The target was an amidase domain protein from Eubacteriales.

Target sequence: MLIESGYDRVRAVSYALKWALSRNPRYYDFENIGGDCTNFVSQCLYAGCRVMNYSGDDGWYYISPDDRAPAWTGVEFLNRFLLTNEGPAVYAETVELSQLRPGDVIQLRNGEGRLYHTMLVSYIFYPGTPESIFTCSHTYDARNRRLSSYDYAEAVGIRIIGSRREI

Starting minibinder sequence: MKQFTQEEIVLHIEAAAKGVVNMLVKNGLASKELVAAFLDAMEAQDHDKLLELTIKQLKKMTKAQKEQVIQYSSNKQGVKDFMERYGF

A model of the two together, with the target as the first chain:
């Protein structure tokens, strides 16, 4: 039976701010084999929900460098997981940038339409434009970098609705 | 006084600065220059400057305004811990 278990935005953001410029040794550093941006954000989301989804290739989990779901480390896979998850762990919806909250996710799309970067929202100063939305990310490491400082065709806002766990 | 690690103190400074800026902006009390100073310091990781700016603004505030600073922060407990540490 799945129950709503929420998403602790303070814990997610605190994790992001702690590890944005370093690496948690519990996790492998994927920087040199495709990038670490999605692995980092998955860690932040996990800090906020404390549940993984072990549904194989459609899941979102990390056990070891060689035993992890595609969505844990892949930009496009995480997007699909967050927006379609009806199972355990975090789930989300796309929103306008003005509707983002700290602890939400931003993914960047290039001019060819490809999602290429995943970031965790750390602080939003009113009125919540790209000049006042701050992010943390890996590859390359950034702690409290403004969204407006990135070069992108589109910034996709992903609002974490909550999380589910089995009882 | 509770003891906090340096990392926790940094998070409290950032939480307080965020609450201060949002309270001032939402109430029409902030200049463009003041907001820019906060945001630039945040991005630069200049926590000494953030602390200076935050304390300067809190010294001018009423009790009601300080409560709004707490409410406008995404980390309300961090702001409360900040205020206790610095005498607000």
């Amino acid at each position: 039976m799945l129950i709503e278990s929420g998403y602790d935005r303070v814990r997610a953001v605190s994790y992001a701010l702690k590890w944005a410029l370093s690496r948690n040794p519990r996790y492998y550093d994927f920087e040199n084999i495709g990038g670490d941006c999605t692995n980092f954000v998955s860690q932040c989301l996990y800090a906020g929900c404390r549940v993984m989804n072990y549904s194989g290739d459609d899941g979102w989990y990390y056990i070891s460098p060689d035993d992890r779901a595609p969505a844990w480390t892949g930009v496009e896979f995480l997007n699909r997981f967050l927006l379609t998850n009806e199972g355990p762990a975090v789930y989300a919806e796309t929103v306008e940038l003005s509707q983002l909250r700290p602890g939400d996710v931003i993914q960047l799309r290039n001019g060819e339409g490809r999602l290429y970067h995943t970031m965790l929202v750390s602080y939003i100063f009113y009125p919540g434009t790209p000049e006042s939305i701050f992010t943390c990310s890996h590859t390359y490491d950034a702690r409290n970098r403004r969204l407006s400082s990135y070069d992108y065709a589109e910034a996709v806002g992903i609002r974490i609705i909550g999380s589910r766990r089995e009882i | 006084m509770k003891q906090f690690t340096q990392e926790e103190i940094v998070l409290h400074i950032e939480a307080a600065a965020k609450g201060v800026v949002n309270m001032l902006v939402k109430n029409g009390l902030a200049s463009k220059e003041l907001v820019a100073a906060f945001l630039d310091a945040m991005e630069a990781q200049d926590h000494d400057k953030l602390l200076e700016l935050t304390i300067k603004q809190l010294k001018k505030m009423t009790k009601a305004q300080k409560e709004q600073v707490i409410q406008y922060s995404s980390n309300k407990q961090g702001v409360k811990d900040f205020m206790e540490r610095y005498g607000f």

All structures and effects on binding were predicted by computation rather than measured.

## Mutant 1: Gln45

Mutating binder glutamine 45 to leucine was expected to reduce affinity. From a loop, the glutamine had rested against target Arg143 and hydrogen-bonded to both its backbone and side chain. Leucine kept the packing, but its nonpolar side chain could form neither bond, which probably explained the loss. The starting design remained the template, the best design so far.

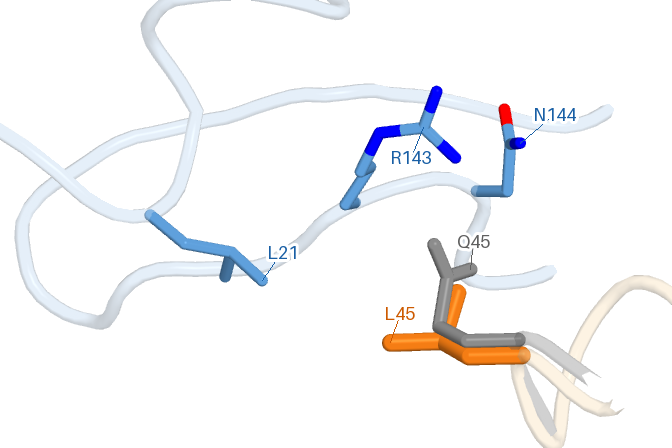
Glutamine 45 to leucine, with the old side chain in gray, the new one in orange, and target residues including Arg143 and Asn144 in blue. Only one of the repeated predictions is pictured each time, with dashes for its possible hydrogen bonds; a bond that most other predictions lack is treated as absent in the text.

## Mutant 2: Lys26

Changing lysine 26 to methionine left predicted affinity about the same. Both side chains reached from helix 1 to lie against target Tyr126, suggesting that this contact did not need a positive charge.

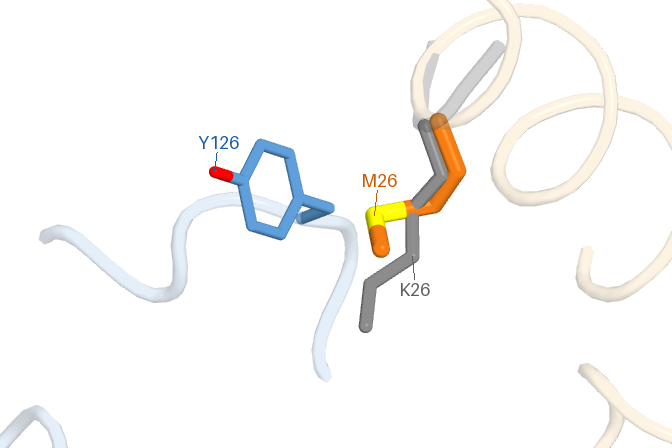
Lysine 26 to methionine, beside target Tyr126.

## Mutant 3: Ala64

No appreciable change in affinity was expected from alanine 64 to serine. Neither residue at this helix 4 position made a lasting contact with the target.

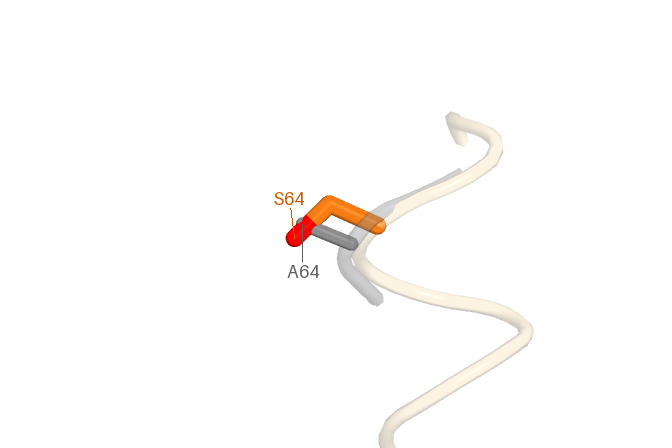
Alanine 64 to serine, with no target residue near enough to show.

## Mutant 4: Lys18

The mutation of binder lysine 18 to arginine was expected to preserve affinity. On helix 1, arginine retained the packing against target Tyr123 and Phe125 and added a hydrogen bond to the backbone of target Ile124. The extra bond brought no evident net benefit, and the template kept its lysine.

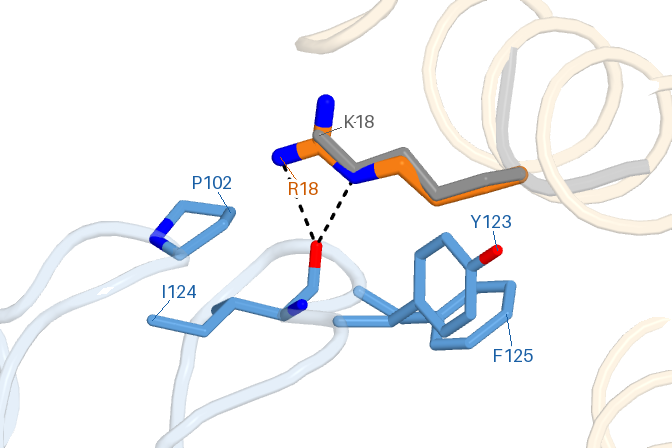
Lysine 18 to arginine, near target Tyr123, Ile124 and Phe125.

## Mutant 5: Glu43

Shortening glutamate 43 to aspartate was expected to reduce affinity. This helix 2 residue kept its salt bridge, backbone hydrogen bond and packing with target Arg146, but no longer touched target Arg145. Charge alone therefore seemed insufficient: glutamate's additional methylene probably supplied the reach to engage both arginines.

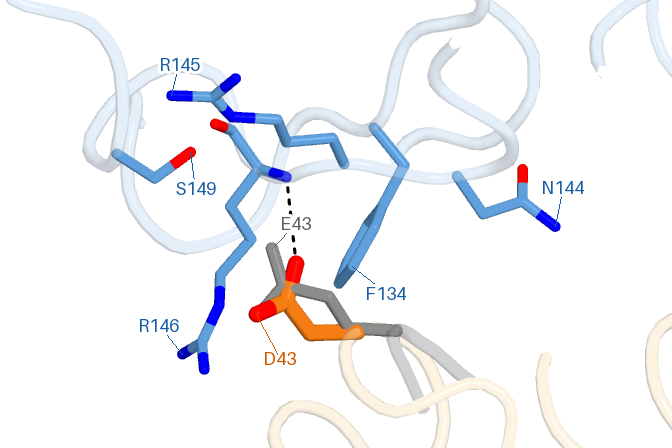
Glutamate 43 to aspartate, near target Arg145 and Arg146.

## Mutant 6: Glu7

Predicted affinity hardly moved on changing glutamate 7 to tyrosine. The glutamate, on helix 1, had only grazed target Lys18, whereas tyrosine lay against target Leu17 and Lys18 and hydrogen-bonded to their backbones. The contacts did not explain the lack of improvement, and the mutation was not kept.

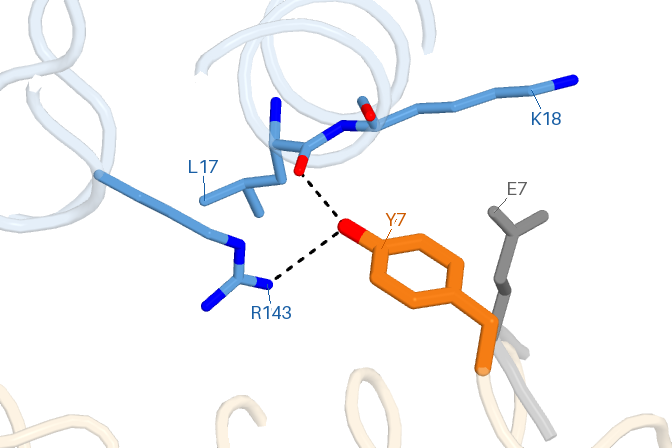
Glutamate 7 to tyrosine, beside target Leu17 and Lys18.

## Mutant 7: Val25

Valine 25 to threonine was expected to have little effect on affinity. Both helix 1 residues touched target Tyr126. Threonine's similar branched shape probably let it stand in for valine despite its hydroxyl group.

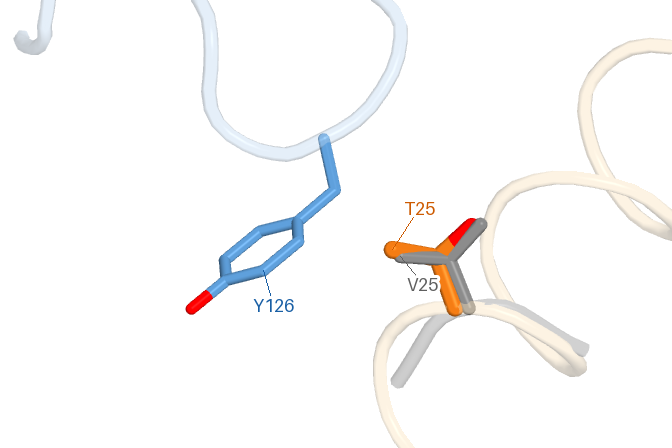
Valine 25 to threonine, next to target Tyr126.

## Mutant 8: Glu14

Changing glutamate 14 to glutamine was expected to reduce affinity sharply. From helix 1, glutamate had formed a salt bridge with target Arg143 and hydrogen bonds with target Tyr123 and Asn144. The neutral glutamine only leaned on Tyr123 and bonded to it through the binder's backbone.

Other contacts shifted too. Binder Leu11 lost target Leu17, and binder Asn22 and Lys26 lost target Tyr126. Meanwhile, binder Lys18 gained a bond to the target Ile124 backbone, and binder Leu39 reached target Glu131 and Arg146. The carboxylate thus appeared to help position the whole binder.

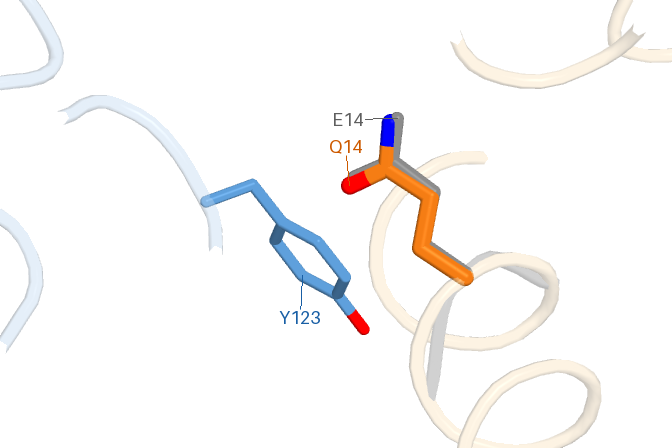
Glutamate 14 to glutamine near target Tyr123, with the old binder superimposed on the new pose.

## Mutant 9: Met42

A large reduction in affinity was expected from methionine 42 to serine. Methionine had extended from helix 2 into a largely aromatic patch of target Tyr123, Phe125, Phe134 and Asn144. The mutant could not be placed reliably on the target, so its contacts were unknown. A small polar side chain presumably left the patch unfilled.

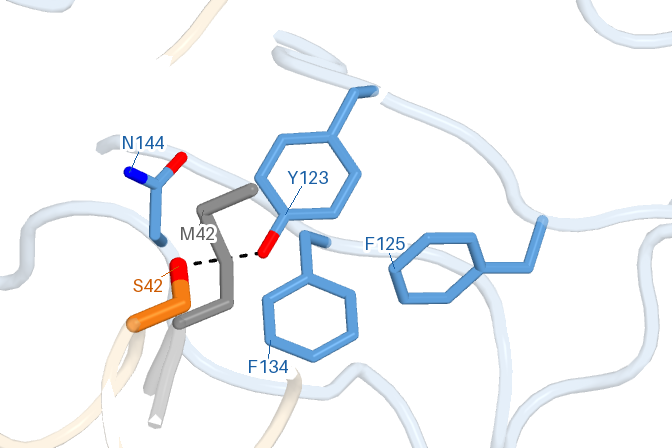
Methionine 42 to serine, with target Tyr123, Phe125, Phe134 and Asn144.

## Mutant 10: Met42

Methionine 42 to valine was expected to reduce affinity, though less severely than serine. Valine still met target Phe134 and Asn144 but lost Tyr123 and Phe125. It was hydrophobic, yet apparently too short to span the patch.

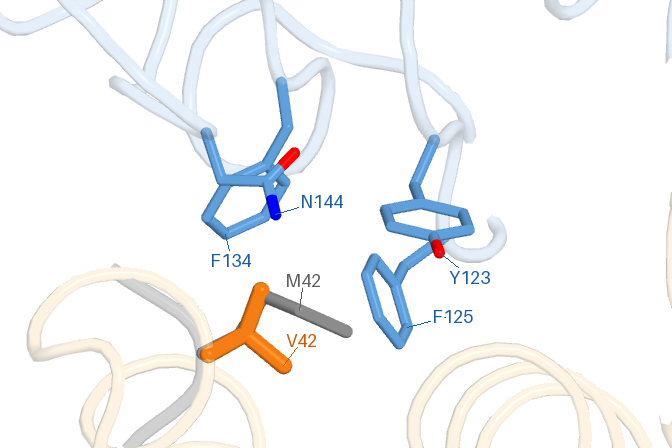
Methionine 42 to valine, with target Tyr123, Phe125, Phe134 and Asn144.

## Mutant 11: Lys26

Mutating lysine 26 to arginine made no real difference to predicted affinity. Arginine lay against target Tyr126, as lysine and methionine had, so several long side chains seemed equally able to meet this ring.

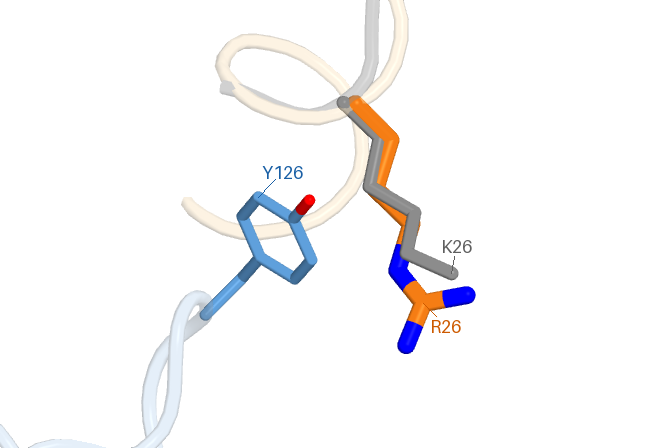
Lysine 26 to arginine, beside target Tyr126.

## Mutant 12: Met42

Enlarging methionine 42 to phenylalanine was expected to reduce affinity. The ring contacted target Tyr123, Phe125 and Phe134 but lost Asn144. Nearby, binder Glu43 lost its packing against target Arg145, while the backbone of binder Leu39 gained a hydrogen bond to target Arg146. Together, the substitutions at position 42 suggested that the patch needed methionine's length and flexibility as well as its hydrophobicity.

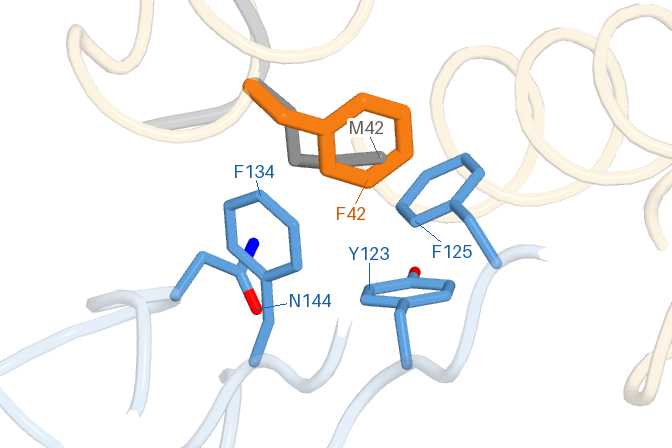
Methionine 42 to phenylalanine, among target Tyr123, Phe125, Phe134 and Asn144.

## Mutant 13: Ser74

Affinity was expected to stay much the same with serine 74 to asparagine. Either residue in this binder loop touched target Pro102, and binder Asn22 gained packing against target Tyr126 without apparent benefit. The template was still the starting design.

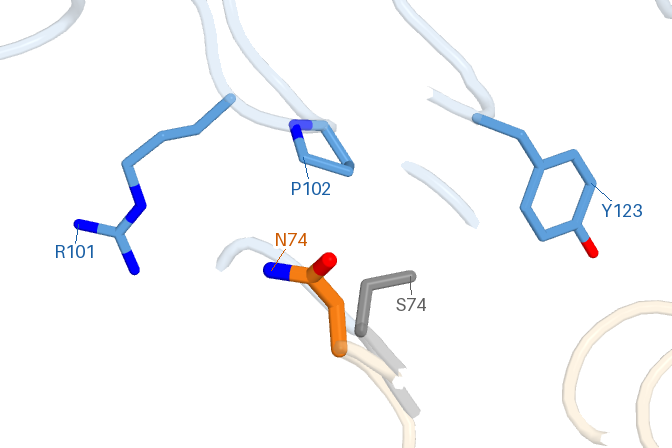
Serine 74 to asparagine, near target Arg101, Pro102 and Tyr123.

## Mutant 14: Gln45

Shortening glutamine 45 to asparagine was expected to enhance affinity. Unlike leucine, asparagine preserved the hydrogen bonds to the backbone and side chain of target Arg143, along with the packing. These unchanged contacts did not explain the gain, although a shorter amide might have sacrificed less freedom of movement on binding. This mutant became the template.

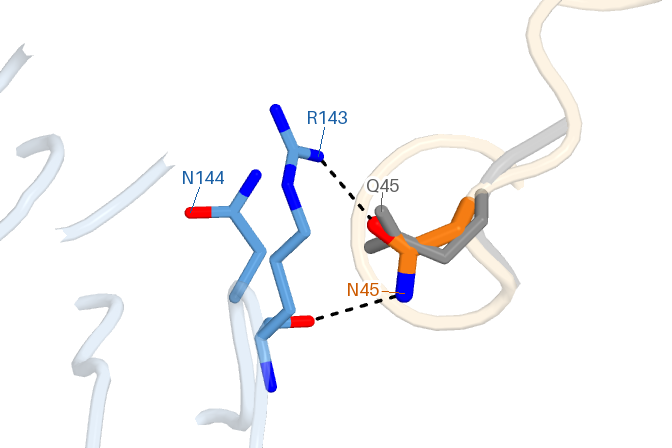
Glutamine 45 to asparagine, beside target Arg143 and Asn144.

## Mutant 15: Leu11

On the Asn45 template, leucine 11 to isoleucine was expected to enhance affinity. This helix 1 residue kept its contact with target Leu17 and added target Ser14, about one helical turn away. The backbone of binder Leu39 also gained a hydrogen bond to target Arg146. Branching closer to the backbone may have fitted the side chain more snugly against the target helix. The mutation was carried forward.

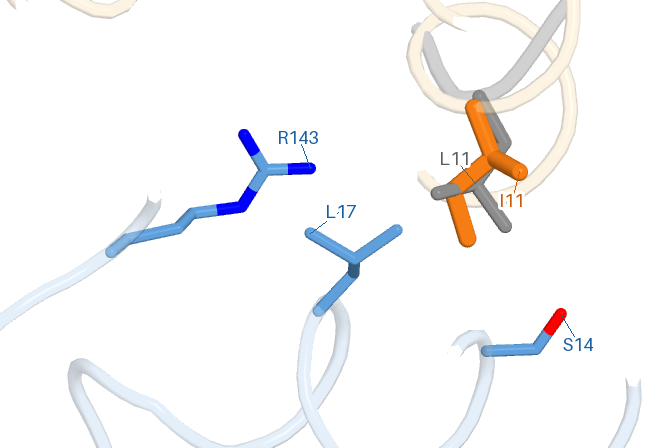
Leucine 11 to isoleucine, near target Ser14 and Leu17.

## Mutant 16: Asp40

Aspartate 40 to tyrosine was expected to leave affinity roughly unchanged. The helix 2 aspartate had formed a salt bridge with target Arg146, which tyrosine merely brushed. Binder Lys18 gained a bond to the target Ile124 backbone, while binder Asn22 and Leu39 lost their hydrogen bonds to target Tyr126 and Arg146, respectively, and binder Glu43 lost target Arg145. The salt bridge seemed dispensable, perhaps because Glu43 also paired with Arg146. The template kept its aspartate.

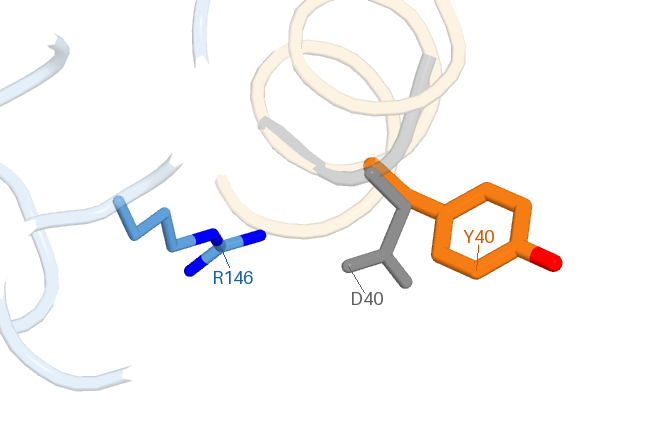
Aspartate 40 to tyrosine, next to target Arg146.

## Mutant 17: Lys18

Enhanced affinity was expected from changing binder lysine 18 to glutamine. Glutamine stayed against target Tyr123 and Phe125 and added a hydrogen bond to the target Ile124 backbone, while binder Leu39 lost its backbone bond to target Arg146. Arginine had reached Ile124 on the earlier template without benefit, so that bond alone was an unlikely explanation. A neutral amide may have been easier than a charged group to bury beside the aromatic rings. The mutation was kept.

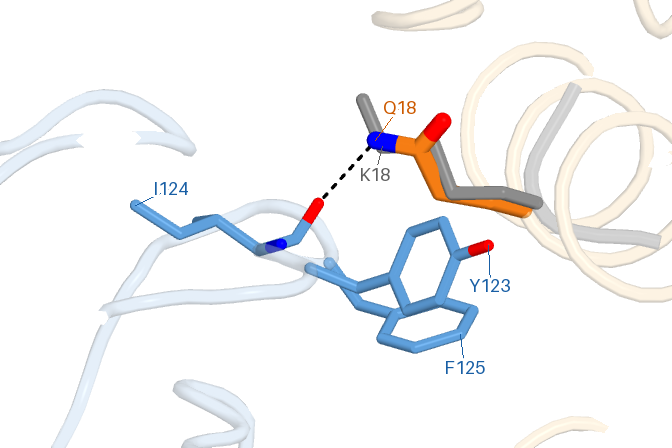
Lysine 18 to glutamine, near target Tyr123, Ile124 and Phe125.

## What the predictions favored

The best design combined glutamine 45 to asparagine, leucine 11 to isoleucine and lysine 18 to glutamine, which together were expected to enhance affinity greatly over the start.

Final sequence: MKQFTQEEIVIHIEAAAQGVVNMLVKNGLASKELVAAFLDAMEANDHDKLLELTIKQLKKMTKAQKEQVIQYSSNKQGVKDFMERYGF

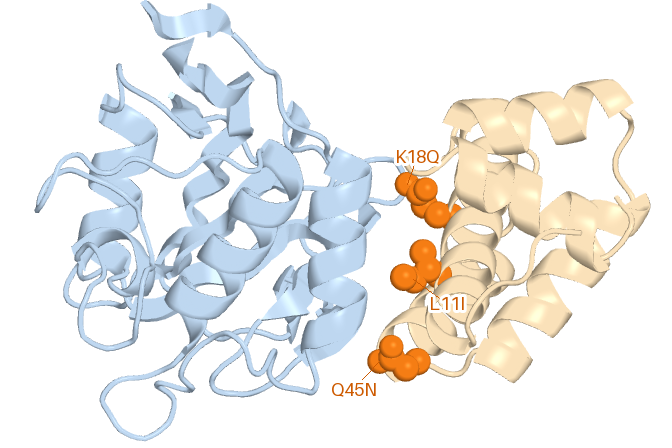
The final complex, with the target in pale blue, the binder in pale orange, and side chains that differ from the start as orange spheres.

The predictions favored a binder whose first two helices covered target Tyr123, Phe125 and Phe134 and offered polar partners to the target strand from Arg143 to Arg146. Of the binder positions tested, 14 and 42 mattered most, calling for a negatively charged glutamate and a long, flexible, hydrophobic methionine, respectively. Around them, the preferred residues were glutamate at 43, the short amide of asparagine at 45, branched isoleucine at 11 and neutral glutamine at 18.

Binder positions 7, 25, 26, 40, 64 and 74 tolerated the mutations tried but gained nothing from them. The predictions argued against neutralizing position 14, shortening the acid at 43, removing the hydrogen-bonding group at 45, or placing either a short side chain or a rigid ring at 42.